# Shaping a nanobody against a stress-response A/B barrel protein

An arginine stands out on one strand of this target, the stress-response A/B barrel domain-containing protein from Schumannella. Its long, positively charged side chain belongs to a site formed by both strands and helices.

Target sequence: MLRHVLIFTLKSDDPTEKAHQVAEIRAKLVGLMDVIPEIKRMDVPADSTGIPRNGDFAIDSDFDDAAGLQAYIDHPAHVEVAKFIGTLVASRAAIDFTL

Starting nanobody: QVQLQESGGGLVQAGGSLRLSCAASGGFSGFAAIAWFRQAPGKAREFAAGIYIKYGYIDYEDSVKGRFTISRDNAKNTMYLQMNSLKPEDTAVYYCAAGREGRDPFLGLEDDYDYWGKGTQVTVSS

This is the structural model for those sequences.
């Protein structure tokens, strides 16, 4: 099992706008589970604290292995969701690790 | 080691055209994506147009759609950006960039591009 964790910061500074954007991002990402069988788990939590140094939301996901992760990254449905996310985010950090 | 070199920048009046070139010394083999980024005065460097080589998919930032055309010539190891109907807002340093396999270039973030040219200045006068 490979765990794929990303932390994003949004471009927006408006808390209401950020909440709407995260909700839409979550719906699109979780919806990929319907069409990308390599996704074994997809969670998209928002930061609950508002601490200025924290990111705004995360992707917390599981795949069988690196090949499964790569198949998800390259999937046309993910490509469209990634493009959408890219219009909204300022930065990303990532870690991938085995369980 | 791949080196990227831009050319074709310059001064042009609004409504004019320029064609940028990016020569890749080692070619584009082994890259997932090649792209043009631009940095306007006082702003962050941002994605303008890209080719996702693995899929043959092309993407444009919304403000350049319909005016800019990205292409490549594999025989010449060169990427092009044809810029038409130029506006003063297009004034920027334009950078050629390339990202290796195992990156997610679809976010349009600088951190997913490993190799960068030095940039070429484009100035659009009103």
């Amino acid at each position: 099992m490979l765990r794929h964790v990303l932390i994003f910061t949004l471009k927006s500074d408006d808390p209401t706008e950020k909440a709407h954007q995260v909700a839409e991002i979550r719906a699109k990402l979780v919806g990929l589970m319907d069409v990308i069988p390599e996704i074994k788990r997809m969670d998209v939590p928002a930061d609950s604290t508002g601490i200025p140094r924290n990111g705004d939301f995360a992707i917390d996901s599981d795949f069988d292995d690196a090949a499964g992760l790569q198949a998800y990254i390259d999937h046309p449905a993910h490509v469209e969701v990634a493009k959408f996310i890219g219009t909204l985010v300022a930065s990303r950090a990532a870690i991938d690790f085995t369980l | 080691q791949v080196q990227l070199q831009e050319s074709g920048g310059g001064l042009v009046q609004a409504g004019g055209s320029l064609r940028l070139s990016c020569a890749a010394s080692g070619g584009f083999s082994g890259f997932a994506a090649i792209a043009w980024f631009r940095q306007a005065p006082g702003k962050a460097r941002e994605f303008a147009a890209g080719i996702y080589i693995k899929y043959g998919y092309i993407d444009y930032e919304d403000s350049v759609k319909g005016r800019f055309t990205i292409s490549r010539d594999n025989a010449k190891n060169t990427m092009y950006l044809q810029m038409n109907s130029l506006k003063p807002e297009d004034t920027a340093v334009y950078y050629c960039a390339a990202g290796r396999e195992g990156r997610d270039p679809f976010l349009g973030l600088e951190d997913d591009y490993d190799y960068w040219g030095k940039g070429t200045q484009v100035t659009v006068s009103s």

All structures and binding outcomes here are predicted by computation, and none has been measured in a laboratory. Residues are numbered sequentially along each chain, without an antibody numbering scheme.

The arginine, Arg92, starts out in a salt bridge with Asp112 in the binder's CDR3 loop. In CDR2, binder Lys54 and Asp59 pair with target Asp74 and Lys83, respectively. Each design applies edits to the incumbent, the best binder so far, and they carry forward only if that design takes its place.

## Charge pairs and loop contacts

Q: How does K54H+D59W+D112W compare with the starting design?

A: It is far inferior by the score. The binder gives up the charges that pair with target Asp74, Lys83 and Arg92, and no reliable pose emerges. Lost charge pairing is a plausible cause, though no single edit can be blamed.

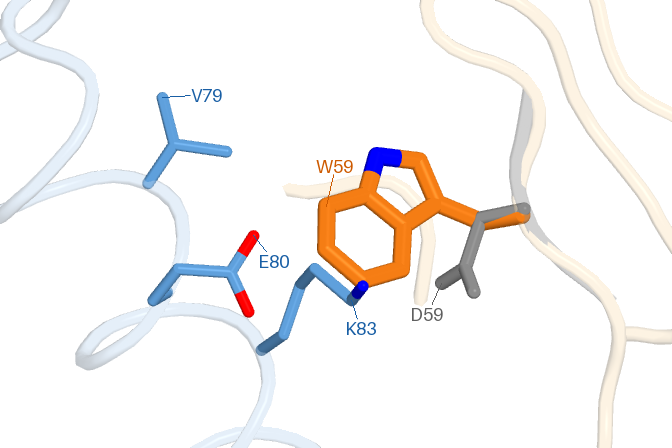
D59W, laid onto the earlier pose, with the old side chain gray, the new one orange and target Val79, Glu80 and Lys83 blue. In every panel, a dashed line is a polar contact in that particular model; a bond that most other predictions lack is treated as absent in the text.

Q: What follows from Y55T+G102D+F106Y?

A: A large predicted loss. In the incumbent, Tyr55 rests against target Asp74, Gly102 grazes target Gln70 and Phe106 meets target Val79. The variant cannot be placed with confidence, so its contacts offer no explanation.

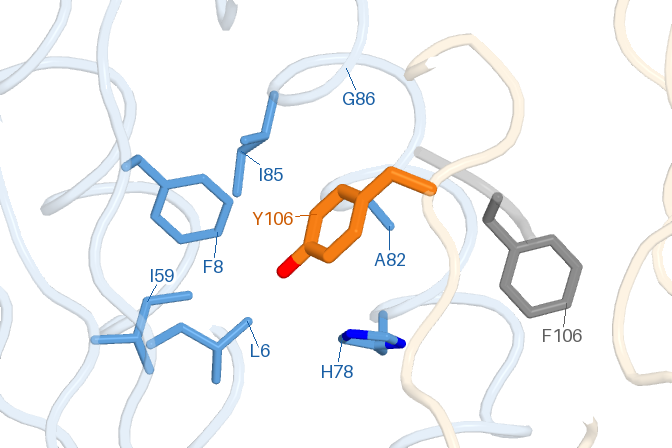
F106Y with target Leu6, Phe8, Ala82 and Ile85.

Q: How does Y57I+G102D+D104E fare?

A: Predicted affinity decreases sharply. The edits replace Tyr57, which hydrogen-bonds to target Lys83, and Asp104, which lies against target Ile73. The new pose is uncertain. G102D is common to this design and the previous one, making it a suspect, but it is never tested alone.

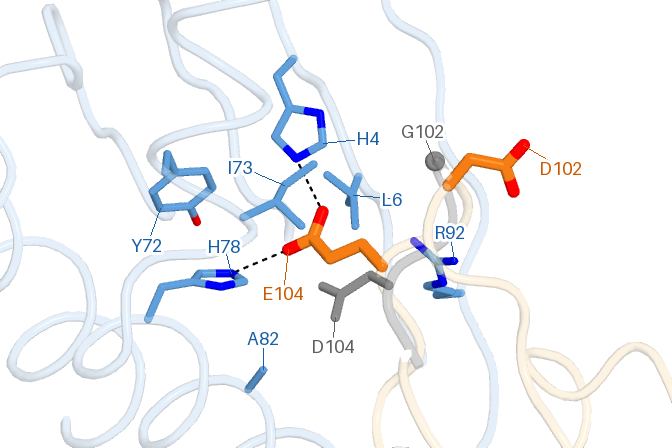
D104E and G102D with target His4, Ile73, His78 and Arg92.

Q: What about Y57I+D104E+P105V?

A: This is a large predicted gain, and it becomes the incumbent. Binder Glu104 keeps the contact with target Ile73 and adds hydrogen bonds to target His4 and His78, plus a salt bridge and a backbone hydrogen bond with Arg92. Glutamate's extra methylene probably supplies the reach. Binder Ile57 keeps target Val79 and trades Lys83 for Glu80, while the new Val105 brushes target Ala82.

Nearby, binder Tyr52 settles against target Val79 and Lys83, binder Tyr55 shifts its packing from target Asp74 to Pro76, and binder Lys54 loses its salt bridge. The previous design also has Y57I+D104E, so the difference lies in keeping Gly102, replacing Pro105, or both.

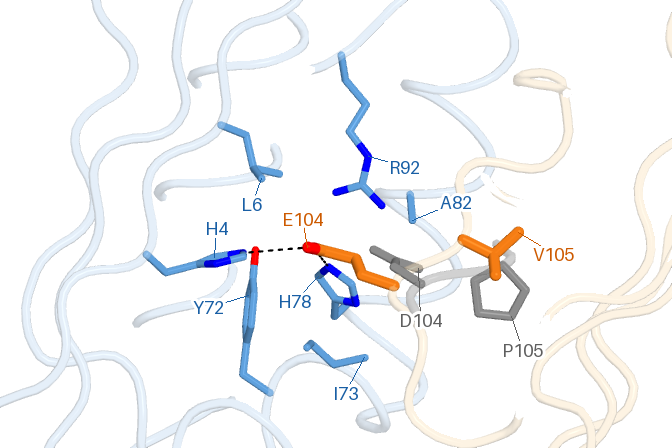
D104E and P105V with target His4, His78, Ala82 and Arg92.

## The helical face and the strand at Arg92

Q: What does Y55A+R103G do?

A: Predicted affinity is essentially unchanged, and the incumbent stays. Binder Tyr55 hydrogen-bonds to the backbone of target Asp74 and leans on Pro76, whereas its replacement meets target Val79. Binder position 103 skims target Ile73 either way, and binder Gly102 loses a backbone hydrogen bond to target Gln70. Neither large side chain seems essential.

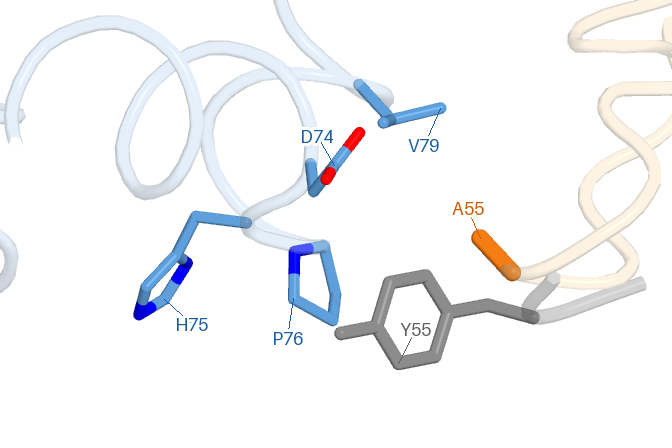
Y55A with target Asp74, Pro76 and Val79.

Q: How does A33I+R103G+D111E compare?

A: It is superior by the score, and its edits carry forward. Binder Asp111 has no steady contact, but Glu111 lies against target Ser91 and hydrogen-bonds to the backbone of Arg92. Binder position 33 stays off the target, and 103 remains marginal. Binder Lys54 regains its salt bridge and Tyr55 its packing with target Asp74, while Gly102 loses its bond to target Gln70. The longer acid offers the most direct explanation, though it is not isolated.

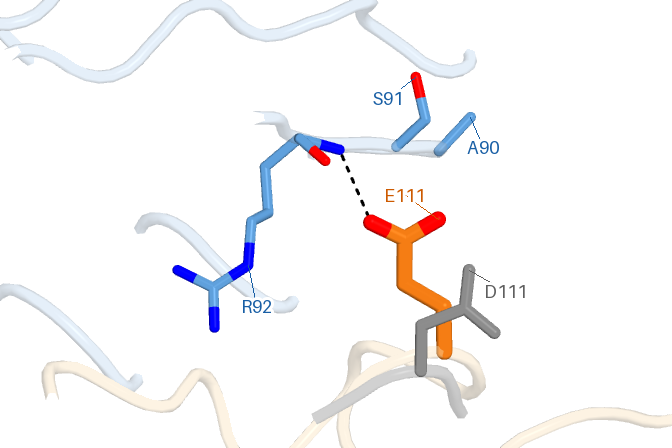
D111E with target Ala90, Ser91 and Arg92.

Q: What is the effect of D59F+F106Y?

A: Predicted affinity decreases greatly. In the incumbent, Phe106 occupies a largely nonpolar pocket formed by target Leu6, Phe8, Ala82, Ile85 and Arg92. Tyrosine keeps these neighbours and adds Gly86, but its hydroxyl may be costly to bury. Binder Phe59 spreads over target Val79, Glu80 and Lys83, removing a negative charge beside that lysine. Binder Tyr52 loses target Lys83, and binder Leu109 loses target Arg92, so contacts added at the edits come with losses elsewhere.

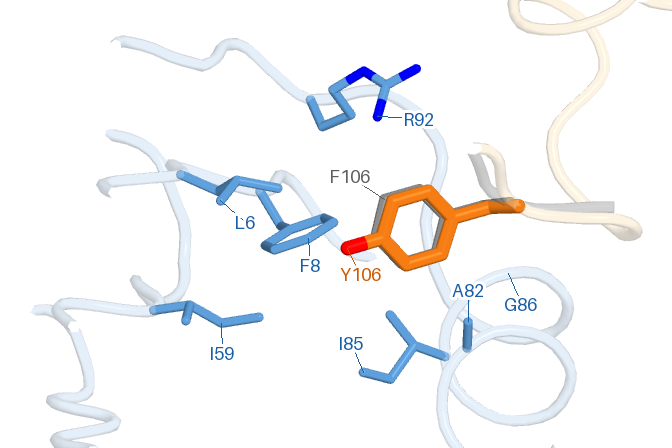
F106Y with target Leu6, Phe8, Ile85, Gly86 and Arg92.

Q: Where does K54T+Y55R stand?

A: It is inferior by the score. Binder Thr54 has no lasting contact where lysine pairs with target Asp74. Binder Arg55 keeps the hydrogen bond to the backbone of target Asp74 and the contact with Pro76, but lacks tyrosine's packing against Asp74 and Val79. Moving the positive charge along by one position apparently does not replace the salt bridge.

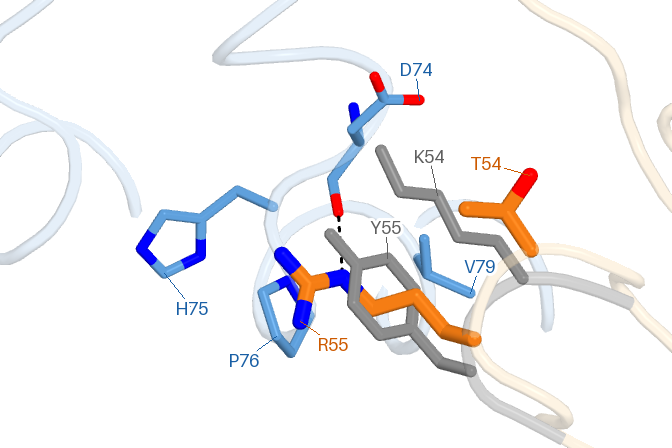
Y55R and K54T with target Asp74, Pro76 and Val79.

Q: What happens with Y55R+G108P+L109V?

A: The result is a large predicted loss. Binder Arg55 behaves as before, and Pro108 presses on target Gly86. Binder Leu109 lies along target Val89, Ala90, Ser91 and Arg92, whereas the shorter valine only grazes Gly86 and Val89. Lost strand packing may matter, as may a loop stiffened by proline.

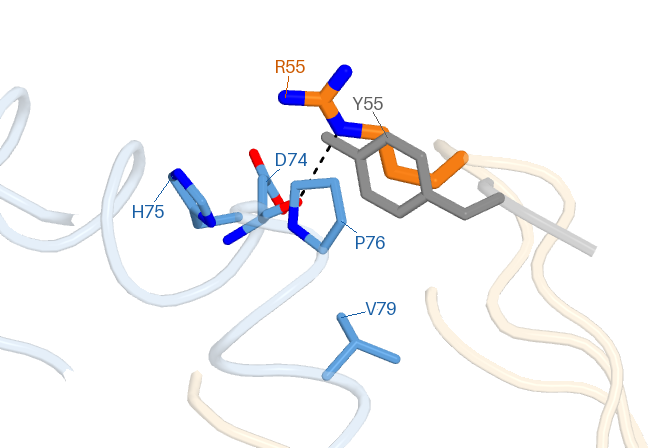
Y55R with target Asp74, His75, Pro76 and Val79.

Q: How does Y55G+E111D+D112S fare?

A: Predicted affinity decreases. Binder Gly55 makes no steady contact. Binder Asp111 still bonds to the backbone of target Arg92 but no longer rests on Ser91, and the new Ser112 cannot form a salt bridge with that arginine. Added packing between binder Glu104 and target Tyr72 does not appear to compensate.

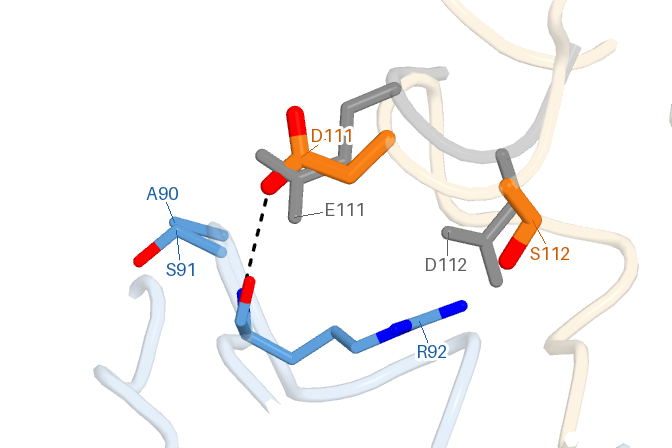
E111D and D112S with target Ala90, Ser91 and Arg92.

Q: What comes of F31L+Y55A?

A: Predicted affinity increases, making this the incumbent. Binder position 31 has no steady target contact before or after. Binder Ala55 retains target Val79 but gives up Asp74 and Pro76. The contacts do not explain the gain. Y55A leaves the score about level when paired with R103G on an earlier incumbent, so F31L or the changed background may contribute.

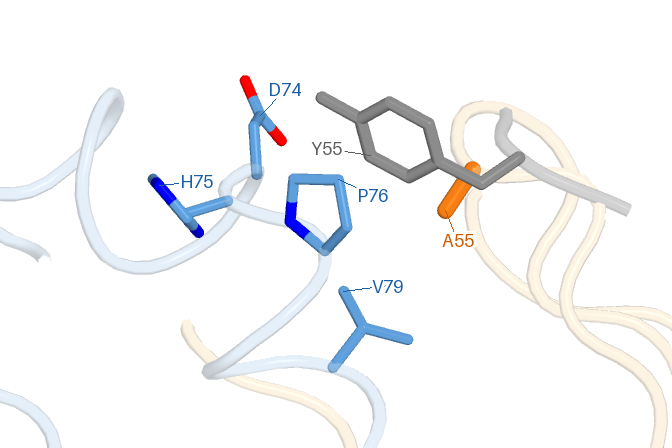
Y55A with target Asp74, His75, Pro76 and Val79.

Q: What does I57Y+V105P+E111D do?

A: Restoring these starting residues is far inferior by the score. Binder Tyr57 holds target Val79 but lacks isoleucine's contacts with Pro76 and Glu80. Binder Pro105 lightly touches target Ile73 and Ala82, and binder Asp111 lets go of the strand. Although binder Glu104 gains target Tyr72 and binder Phe106 gains target Gly86, the result supports the incumbent's residues as a group.

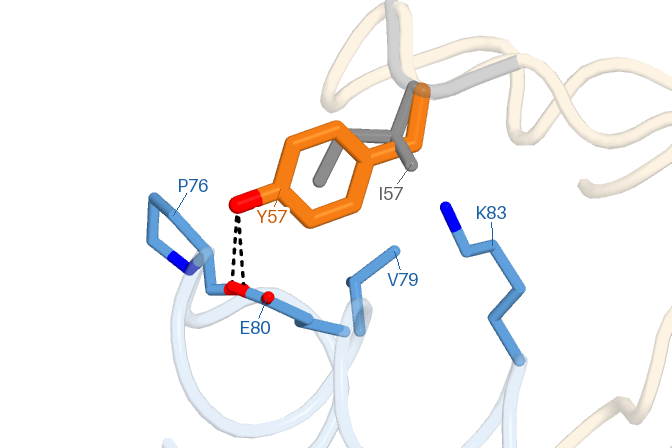
I57Y with target Pro76, Val79, Glu80 and Lys83.

Q: And A55P+E111K?

A: It brings a predicted loss. Binder Pro55 adds target Pro76, and binder Ile57 and Ile58 pick up target Lys83. However, binder Lys111 has none of glutamate's steady contacts, perhaps because a positive charge is poorly suited to the surroundings of target Arg92. The binder also loses the Lys54 salt bridge and the packing of Leu109 against target Ser91.

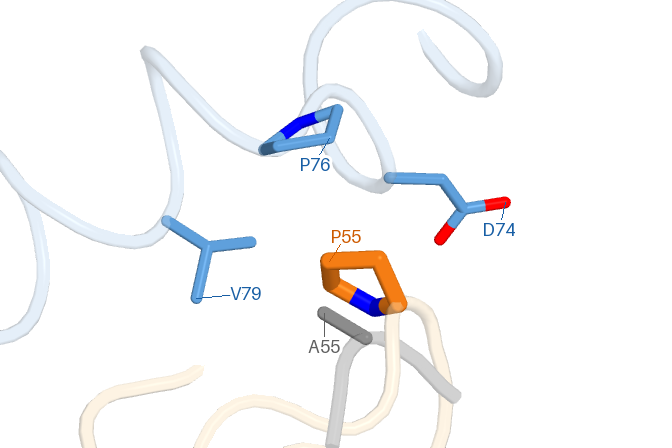
A55P with target Asp74, Pro76 and Val79.

## Around target Asp74, Lys83 and Arg92

Q: How does K54H+D59E+D112W compare?

A: Predicted affinity decreases steeply. No dependable pose is found. D59E preserves the negative charge that sits by target Lys83, but the other edits remove the salt-bridge partners of target Asp74 and Arg92, as in the first design.

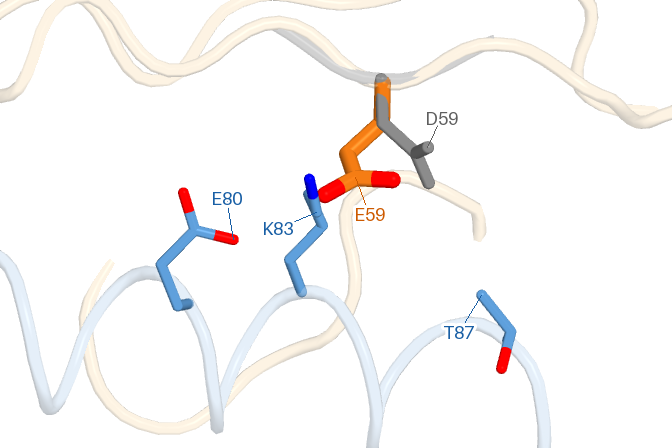
D59E, laid onto the earlier pose, with target Glu80, Lys83 and Thr87.

Q: What follows from K54M+I57V+D112W?

A: Another large predicted loss, again without a trustworthy pose. The same salt-bridge partners disappear, and valine shortens the side chain that covers target Pro76, Val79 and Glu80. Every design with D112W also replaces binder Lys54, so their effects cannot be separated.

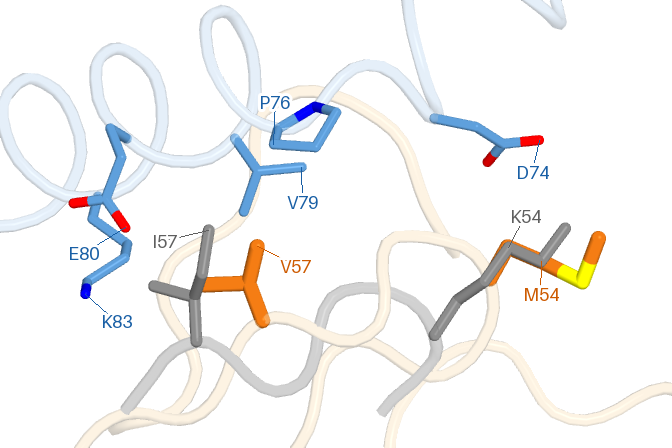
I57V and K54M with target Asp74, Pro76, Val79 and Glu80.

## The pocket and its neighbouring helix

Q: What is the effect of E104R+V105L+F106L?

A: The design is far inferior by the score. The binder adopts a different pose, in which Arg104 grazes target Asp56, Leu105 grazes target Ile51 and Leu106 has no steady partner. Both the hydrogen bonds to target His4 and His78 and the ring in the pocket are gone. Reversing the charge while removing that ring plausibly unseats the loop.

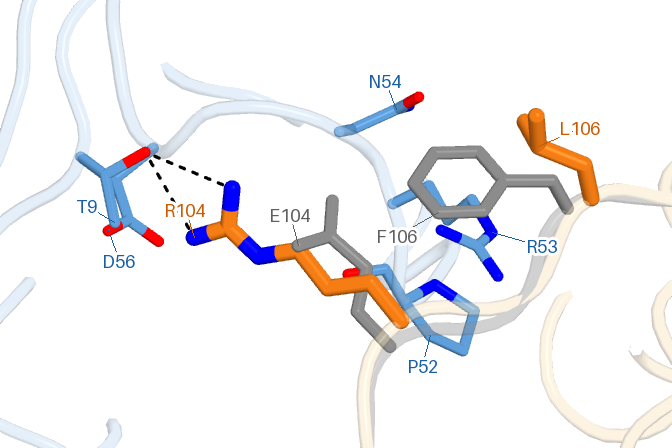
E104R and F106L, with the old binder laid onto the new pose, near target Pro52, Arg53, Asn54 and Asp56.

Q: Where does G103S+E104F+F106H stand?

A: It shows a large predicted loss. Binder Phe104 takes over the pocket, His106 lies against target Lys83 and Gly86, and Ser103 hydrogen-bonds to target Asp96. The bonds to the target histidines vanish, and binder Leu109 loses target Val89, Ala90 and Ser91. The pocket seems to suit phenylalanine, but filling it is apparently not enough without the surrounding contacts.

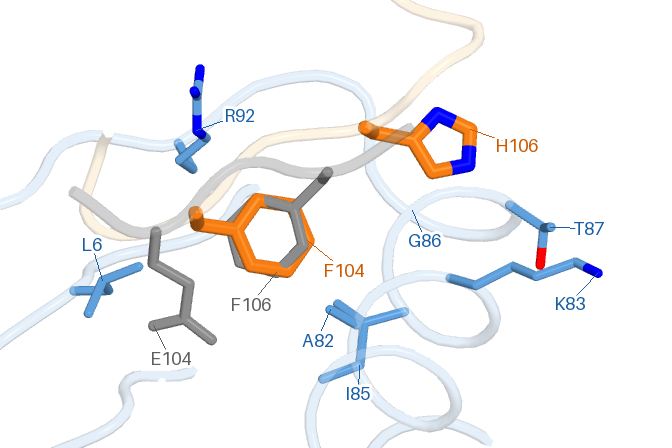
E104F and F106H with target Leu6, Ala82, Lys83, Gly86 and Arg92.

Q: What happens with Y52G+I57F+I58M?

A: Predicted affinity decreases by a wide margin. Binder Gly52 has no ring to lay against target Val79 and Lys83. Binder Phe57 touches those residues but leaves target Pro76 and Glu80, while binder position 58 remains at the fringe of target Lys83. Poorer coverage of the helix is a likely cause.

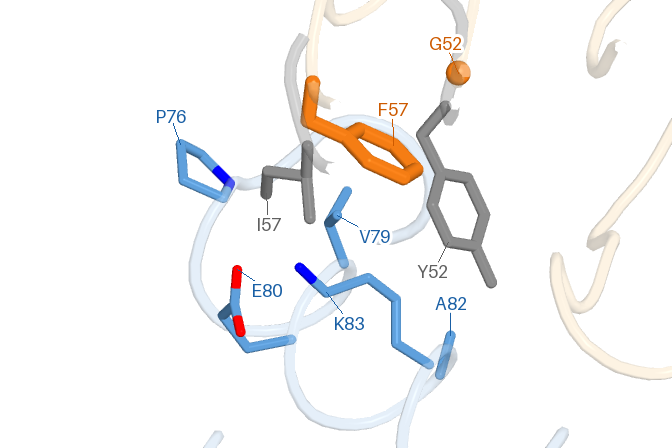
I57F and Y52G with target Pro76, Val79, Glu80 and Lys83.

Q: How does I58T+E101D+F106Y fare?

A: It is inferior by the score. Binder Thr58 gains a backbone hydrogen bond with target Lys83, and binder position 101 stays out of steady contact. Binder Tyr106 again adds target Gly86 while binder Leu109 loses target Arg92. This repeated pattern suggests that the hydroxyl disturbs neighbouring packing, although F106Y is never tested alone.

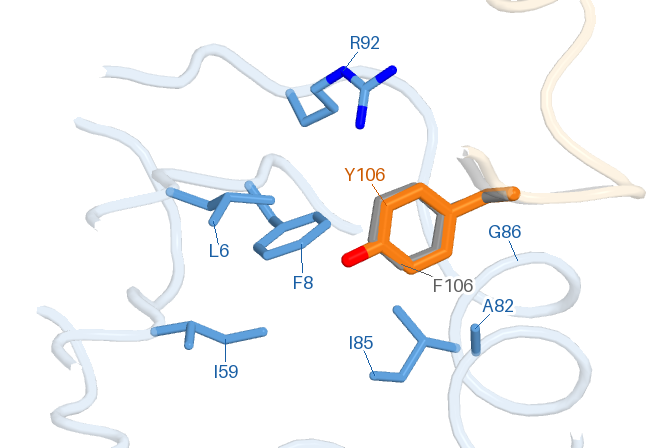
F106Y with target Leu6, Phe8, Ala82, Gly86 and Arg92.

## The whole interface

The best design overall is the one produced by F31L+Y55A. It carries F31L+A33I+Y55A+Y57I+R103G+D104E+P105V+D111E relative to the start, is far superior to it by the score, and has a confidently predicted interface.

Final sequence: QVQLQESGGGLVQAGGSLRLSCAASGGFSGLAIIAWFRQAPGKAREFAAGIYIKAGIIDYEDSVKGRFTISRDNAKNTMYLQMNSLKPEDTAVYYCAAGREGGEVFLGLEEDYDYWGKGTQVTVSS

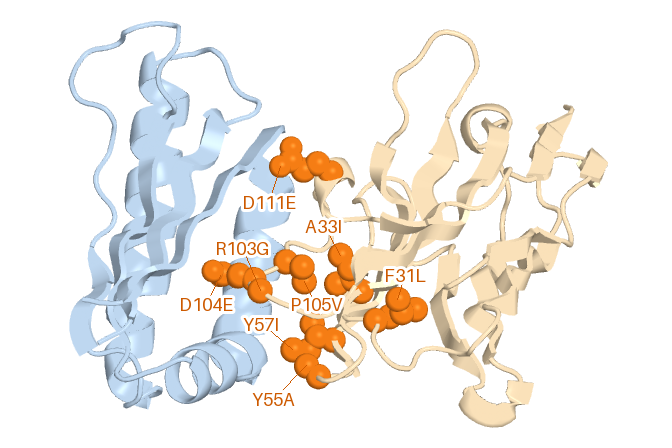
The final complex, with the target pale blue, the binder pale orange and side chains that differ from the start as orange spheres.

In CDR3, the predictions favor glutamate at binder position 104 to reach target His4 and His78, and phenylalanine at 106 for the pocket around target Leu6, Phe8, Ala82 and Ile85, with valine between them. Along the strand bearing target Arg92, they favor binder Leu109 for packing, Glu111 for a hydrogen bond to the backbone and Asp112 for a salt bridge.

In CDR2, they favor binder Tyr52 and Ile57 over the helix around target Val79, a positive Lys54 opposite target Asp74, and an acidic Asp59 beside target Lys83. Alanine suffices at binder position 55.

Because the edits come in groups, these individual preferences are inferences. With that caution, the predictions favor avoiding aspartate at binder position 102, tyrosine at 106, shorter side chains at 52, 109 and 111, a positive charge at 104 or 111, and loss of the charges at 54 and 112.